The starting design was a 94-residue minibinder that lay with its second and third helices against a lysyl-tRNA synthetase from Vibrionaceae, represented by a sequence that may be a single domain of the enzyme. All structures and binding effects reported here were predicted by computation, not measured in the laboratory.

Target sequence: MKLKQLKSWIQAHPDNVPHCYVIAHAGGAQYVVEVDVKQKLEPLKEDHTDEVMHFDSLDQVSEKLRKIGVKQATLRLMDPYDEFGPAEASCKEDMDITL

Starting binder sequence: SKEEEEAERELDEVLERLRELEKEKVESLSPRERARFKRRVKKFFKFVDFILKQADSLSPENRIQAYRLLIRFVRPVSKLFLDEVERLKREARN

Here is the predicted structure of the unmutated complex.
Amino acid sequence: MKLKQLKSWIQAHPDNVPHCYVIAHAGGAQYVVEVDVKQKLEPLKEDHTDEVMHFDSLDQVSEKLRKIGVKQATLRLMDPYDEFGPAEASCKEDMDITL
Amino acid sequence: SKEEEEAERELDEVLERLRELEKEKVESLSPRERARFKRRVKKFFKFVDFILKQADSLSPENRIQAYRLLIRFVRPVSKLFLDEVERLKREARN
């Protein structure tokens, strides 16, 4: 989903803002955003390219989402399984944040 | 706040346990396995440090929750590291 598409949706439906997940991947130093569209998580992408948007800080991602009208999100720390070796259980932990 | 200080103290305790486990368990591994294990633990601490550096930009309530989130995340990862070391020790005996 491109940033323009999400922004246009929120402008058209301010009472039905899609839930956003701010995801930090183990082994990385960046965040990505995934948007819940009809019970499927879709990555938030740049308008000019088809590349997934990456953010260097919570402040940066919060500012971007706030500007388009997103007031709440879930911060998700992603599974170290893929980065830290042959774990049998995936690890992910969520918390709600106010933007 | 008292809640923020308490959560930060708890996180420090969990991280210190992981550092102690790293020191204790790696001596029985081969040099190659030790280096690989140390790189993985270092990446994990770097990730935790990355999240901690961002916590200052959060509201006080969100900062407390971020510390608690990290505690919940660190505990199972510590178990993963311990299980990996024990598995490698079993394989070396065979």

On helix 2 of the binder, F47 rested on target A24, H25, A26 and L77, while F50, I51 and Q54 gathered around target Y31. On helix 3, L69, R72 and F73 covered the target strands carrying L77 and E93. Binder F44 and F81 met F84 in a target loop. Each design was made from, and compared with, the best design up to that point, termed the reference.

Applied to the starting design, F47Y with R72Y was predicted to disfavor binding. The pair could not be placed on the target with confidence. The first substitution added a hydroxyl to a helix 2 ring in largely nonpolar surroundings. The second removed a helix 3 arginine that formed a salt bridge with target E93 and a hydrogen bond to the backbone of target D94. Either could have been costly, and neither was kept.

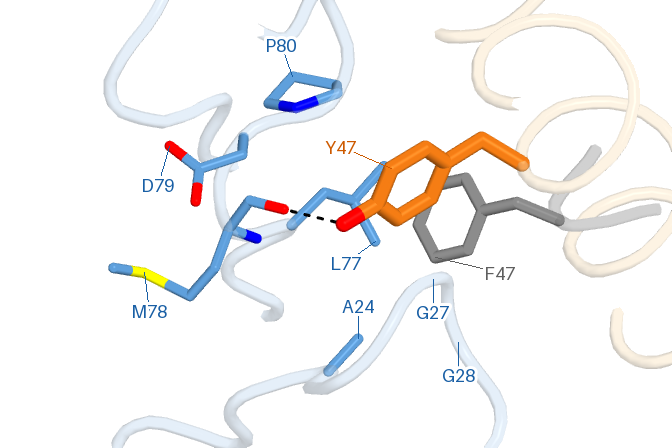
Binder F47Y near target A24, G27 and L77, with the old side chain in gray, the new one in orange and target residues in blue. In every panel, a dashed line is a polar contact in that particular model; the text goes by what most predictions agree on, which may be fewer bonds.

The model indicated that R40A with L80K greatly strengthened the interface. On helix 2, R40 had only grazed target F84 and G85, whereas the small alanine sat against target E83 and F84. On helix 3, L80 had made little contact, but lysine formed a salt bridge with target D79 and lay against target A89. Binder R36, F37 and E84 also gained contact with target F84. A closer fit and a matched charge both plausibly suited this acidic loop, although their contributions were not separated. This design became the reference.

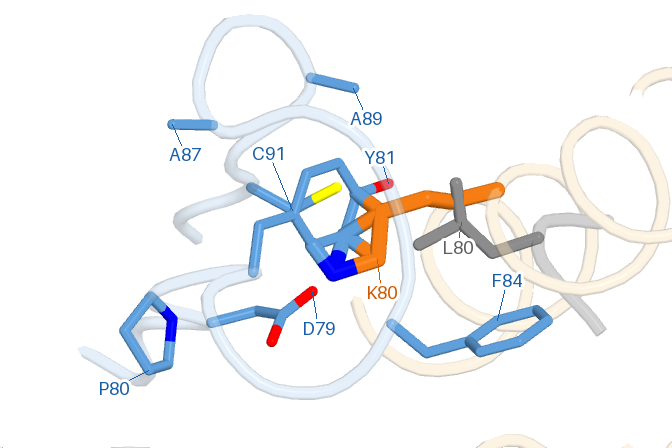
Binder L80K beside the target loop containing D79, F84 and A89.

For F50M, the predicted effect on binding was favorable. Methionine kept the contacts that phenylalanine had made from helix 2 with target A29 and Y31, and binder Q54, one turn away, gained a hydrogen bond to target Y31. The slimmer, more flexible side chain may have let these neighbors settle into a better geometry. F50M was carried forward.

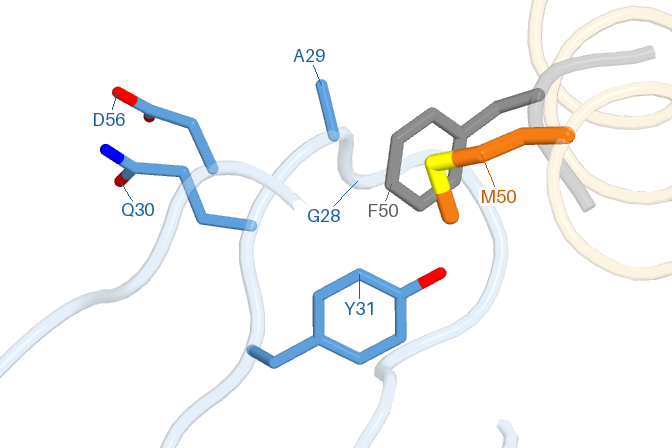
Binder F50M near target A29 and Y31.

K43D with N62M was likely a wash for predicted binding. K43, on helix 2, had been only marginally in touch with target G27 and E83, and aspartate put a like charge close to E83. At position 62 on helix 3, methionine kept the contact with target M95 and extended to target I97. Added nonpolar contact may have offset some repulsion, or both effects may have been small. The reference was unchanged.

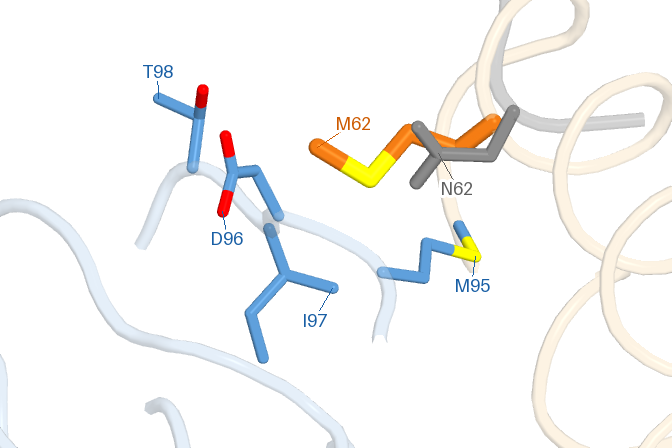
Binder N62M alongside target M95 and I97.

Applied to the reference, K80T with F81N was predicted to disfavor binding strongly. No reliable binding mode emerged. Threonine had neither the charge nor the reach for the salt bridge from binder K80 to target D79, and asparagine replaced the ring that binder F81 had laid against target F84. Helix 3 probably lost its hold on this loop, and the pair was discarded.

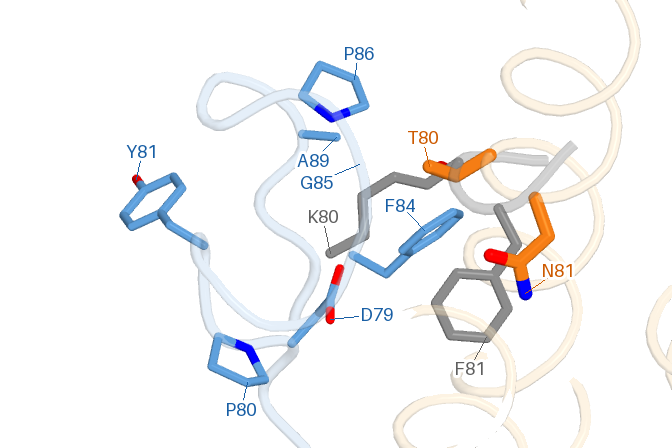
Binder K80T and F81N, laid onto the earlier design's pose, near target D79, F84 and A89.

According to the model, F73L greatly weakened the interface. From helix 3, the phenylalanine had reached target A26, L77, M78, D79, C91 and E93. Leucine met only the stretch from target C91 to E93, and binder F44 lost its contact with target A26. New contacts from binder L70 and V77 did not compensate. This single substitution suggested that the site needed the size and flat shape of the ring as well as its hydrophobicity. F73 was retained.

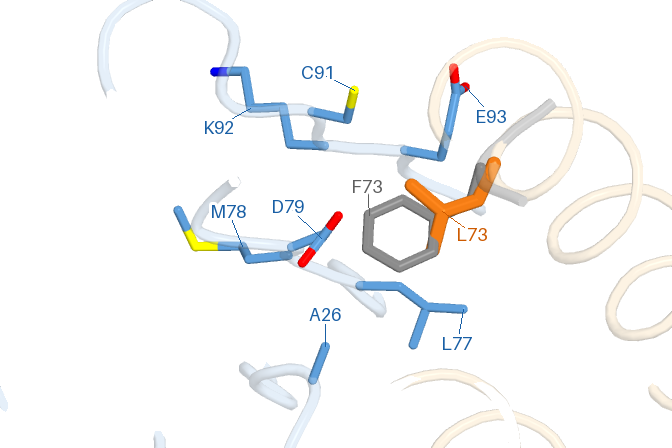
Binder F73L among target A26, L77, M78, C91 and E93.

For F73V with P76H, the computed effect on binding was strongly unfavorable. Valine touched only target E93, while histidine, a turn along helix 3, kept the proline's contact with target C91. Helix 2 contacts also shifted, with binder I51 leaving target Y31. The result was consistent with an underfilled site at position 73, though a cost from P76H could not be excluded. Neither was adopted.

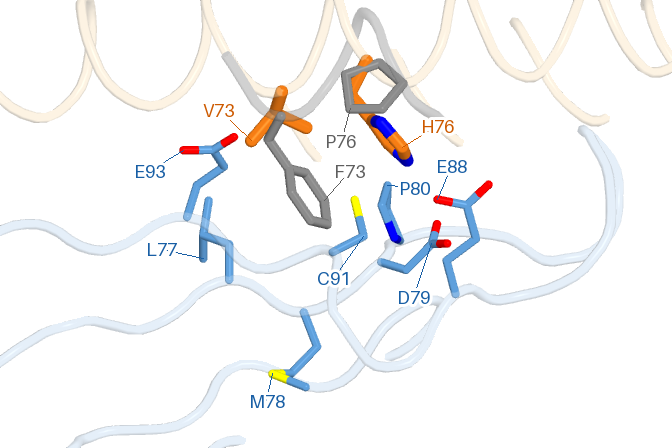
Binder F73V and P76H near target L77, C91 and E93.

F73S with P76A was likely a major setback for predicted binding. The small, polar serine merely brushed target L77, Y81 and E93, and alanine lay against target Y81 where proline had met target C91. Binder F44 and M50 lost their contacts with target A26 and A29, respectively. Alanine is normally better suited to a helix than proline, but any such benefit appeared too small to make up for the missing ring. The reference stood.

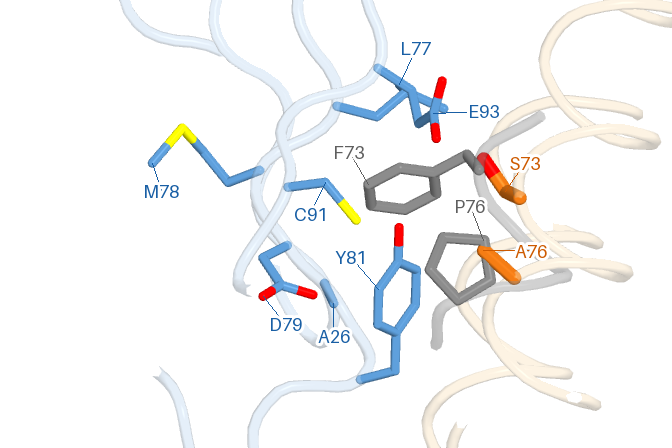
Binder F73S and P76A near target L77, Y81, C91 and E93.

Introduced into the reference, F44L with F73D was expected to disfavor binding strongly. The model gave no dependable position for the binder. F44L reduced a helix 2 side chain that had touched target A26. F73D both vacated the ring's site and brought a negative charge toward target D79 and E93, which probably sufficed to explain the loss. The effect of F44L alone remained unknown, and both were dropped.

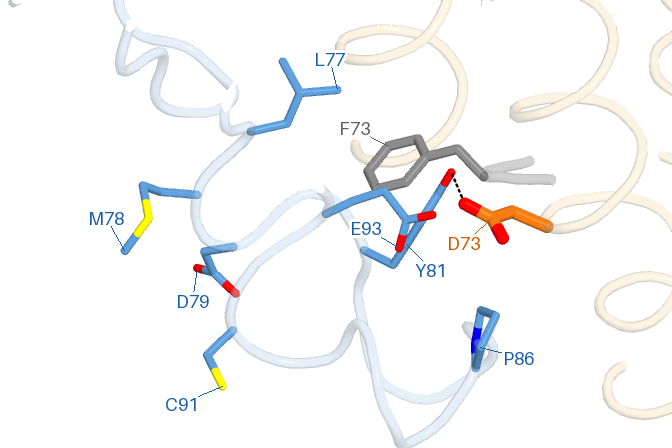
Binder F73D near target L77, D79 and E93.

In the model, F37E with S57K strengthened the interface. At the end of helix 2, S57 had scarcely reached target D59, whereas the longer lysine lay against it and formed a salt bridge. Earlier in that helix, glutamate gave up most of the contact that F37 had made with target F84. Binder R36 and E84 also left that ring, but binder F44 gained it, and binder F47 and L58 picked up target G27 and I97, respectively. The new charge pair was a plausible source of the gain, although neither substitution was tested alone. This design became the reference.

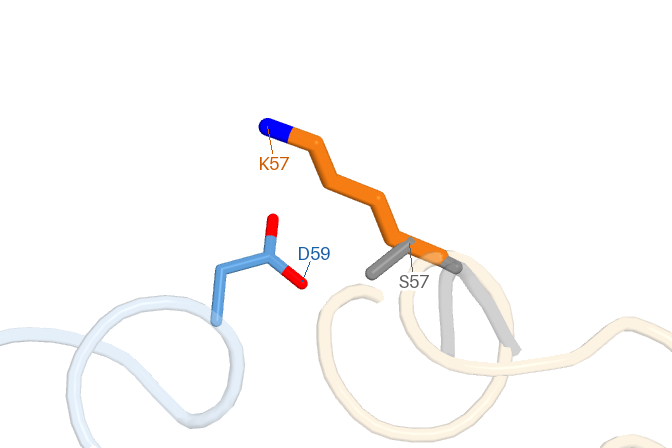
Binder S57K beside target D59.

For F47M, the predicted effect on binding was strongly unfavorable. The complex could no longer be modelled with confidence. Binder F47 had spread across target A24 through G27 and onto L77, a surface made largely of small residues and backbone. A broad, rigid ring probably covered it in a way that a flexible chain could not, even though the same exchange had been favorable at position 50. F47 was retained.

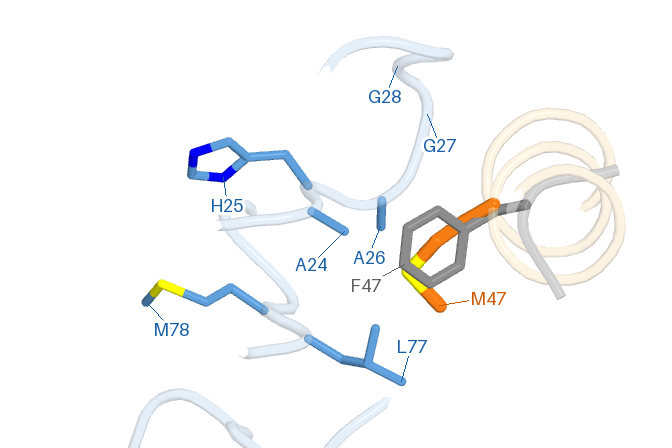
Binder F47M against target A24, H25, A26, G27 and L77.

E84D was likely a wash in terms of predicted binding. Neither glutamate nor the shorter aspartate made a persistent target contact from this helix 3 position. Nearby, binder K80 lost its salt bridge with target D79 and its hydrogen bond to the backbone of target A89, and binder F81 left target F84. The contacts did not explain why these losses had so little effect. The reference was unchanged.

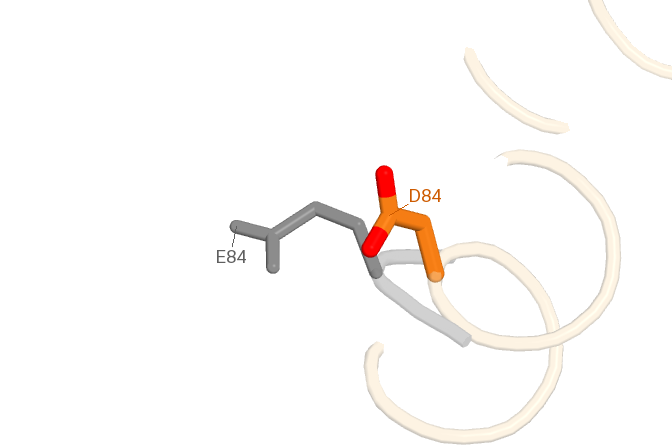
Binder E84D, with no target residue close enough to be drawn.

Applied to the reference, K25L with N62M was predicted to disfavor binding strongly. The binder's placement became uncertain. Binder K25, on helix 1, had only skimmed target F84, and binder N62 had rested on target M95. Because N62M had been tolerated in an earlier pairing, suspicion fell on K25L or on the combination, but these sparse contacts did not account for so large a loss. Neither was kept.

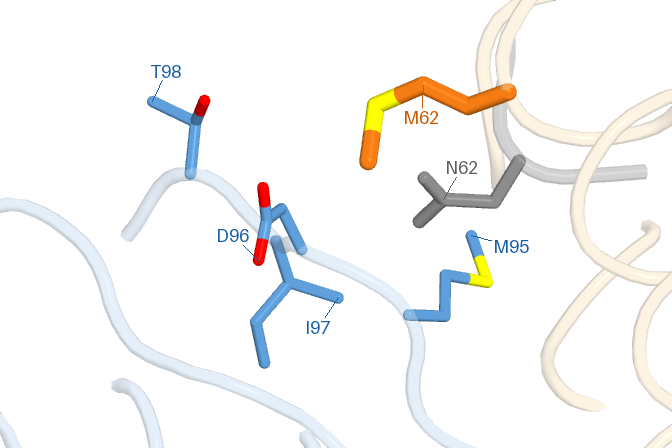
Binder N62M near target M95, D96 and I97.

The model indicated that F44Q with F81L greatly weakened the interface. It found no convincing arrangement of the two chains. Binder F44 had spanned target A26 and F84, and binder F81 had met F84 from helix 3. Replacing one ring with a polar amide and the other with a smaller aliphatic group probably left that target phenylalanine poorly covered. The individual costs were not resolved, and the pair was rejected.

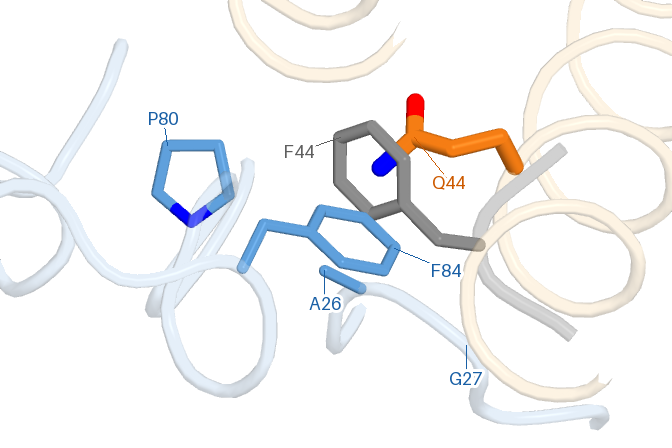
Binder F44Q near target A26 and F84.

For Q54H with R72Y, the computed effect on binding was strongly unfavorable. No trustworthy complex was obtained. From helix 2, Q54 had formed hydrogen bonds to target Y31 and the backbone of target L58, a geometry that the more rigid histidine may have been unable to match. R72Y again removed the charged partner of target E93. Both designs containing R72Y had fared badly, but it was never isolated. The reference stood.

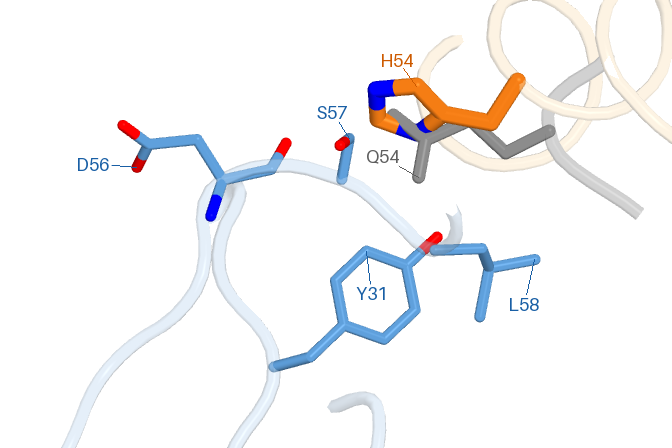
Binder Q54H among target Y31, S57 and L58.

V41Y with F73H was likely a major setback for predicted binding. The model could not settle on a bound position. Tyrosine added considerable bulk where V41, on helix 2, already touched target F84. Histidine kept a flat ring at binder position 73, but a smaller and more polar one. Crowding, a poorer fit against target L77 and M78, or both could have been responsible, and neither substitution was adopted.

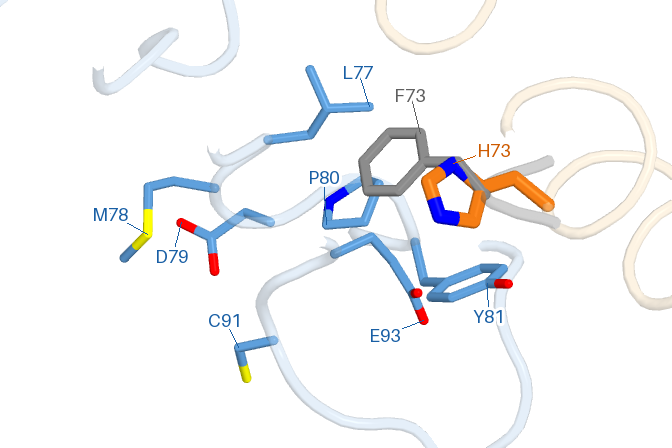
Binder F73H near target L77, M78, C91 and E93.

The best design overall was the reference established by F37E with S57K, which also carried R40A, L80K and F50M. It was predicted to bind far better than the starting design, and its interface was modelled with confidence.

Final binder sequence: SKEEEEAERELDEVLERLRELEKEKVESLSPRERAREKRAVKKFFKFVDMILKQADKLSPENRIQAYRLLIRFVRPVSKKFLDEVERLKREARN

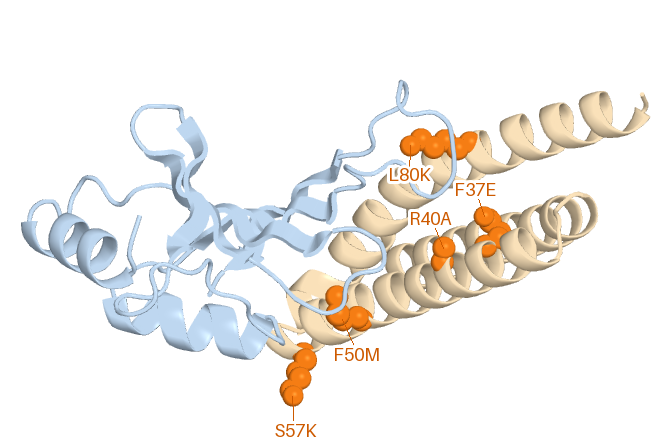
The final complex, with the target in pale blue, the binder in pale orange and side chains that differ from the start as orange spheres.

Taken together, the predictions favored phenylalanine at binder positions 47 and 73, covering the target surface around A26 and L77. These had the clearest support, since even a hydrophobic replacement at either position was very costly on its own. Flexible methionine was preferred at position 50, beside target A29 and Y31. Around target F84, the favored arrangement was a small residue at binder position 40, valine at 41 and rings at 44 and 81, although that evidence came from paired substitutions.

Around this nonpolar core, the predictions favored long, positively charged side chains facing target acids: binder K57 at target D59, binder R72 at target E93, and binder K80 at target D79 and D82. Binder Q54 supplied hydrogen bonds to target Y31 and the backbone of target L58. These polar roles were also inferred from paired substitutions, while binder position 84 accepted either acidic residue. The changes to avoid, by these predictions, were shrinking the central rings or making them polar, stripping the nonpolar cover from target F84, and giving up the charged and hydrogen-bonding side chains around the core.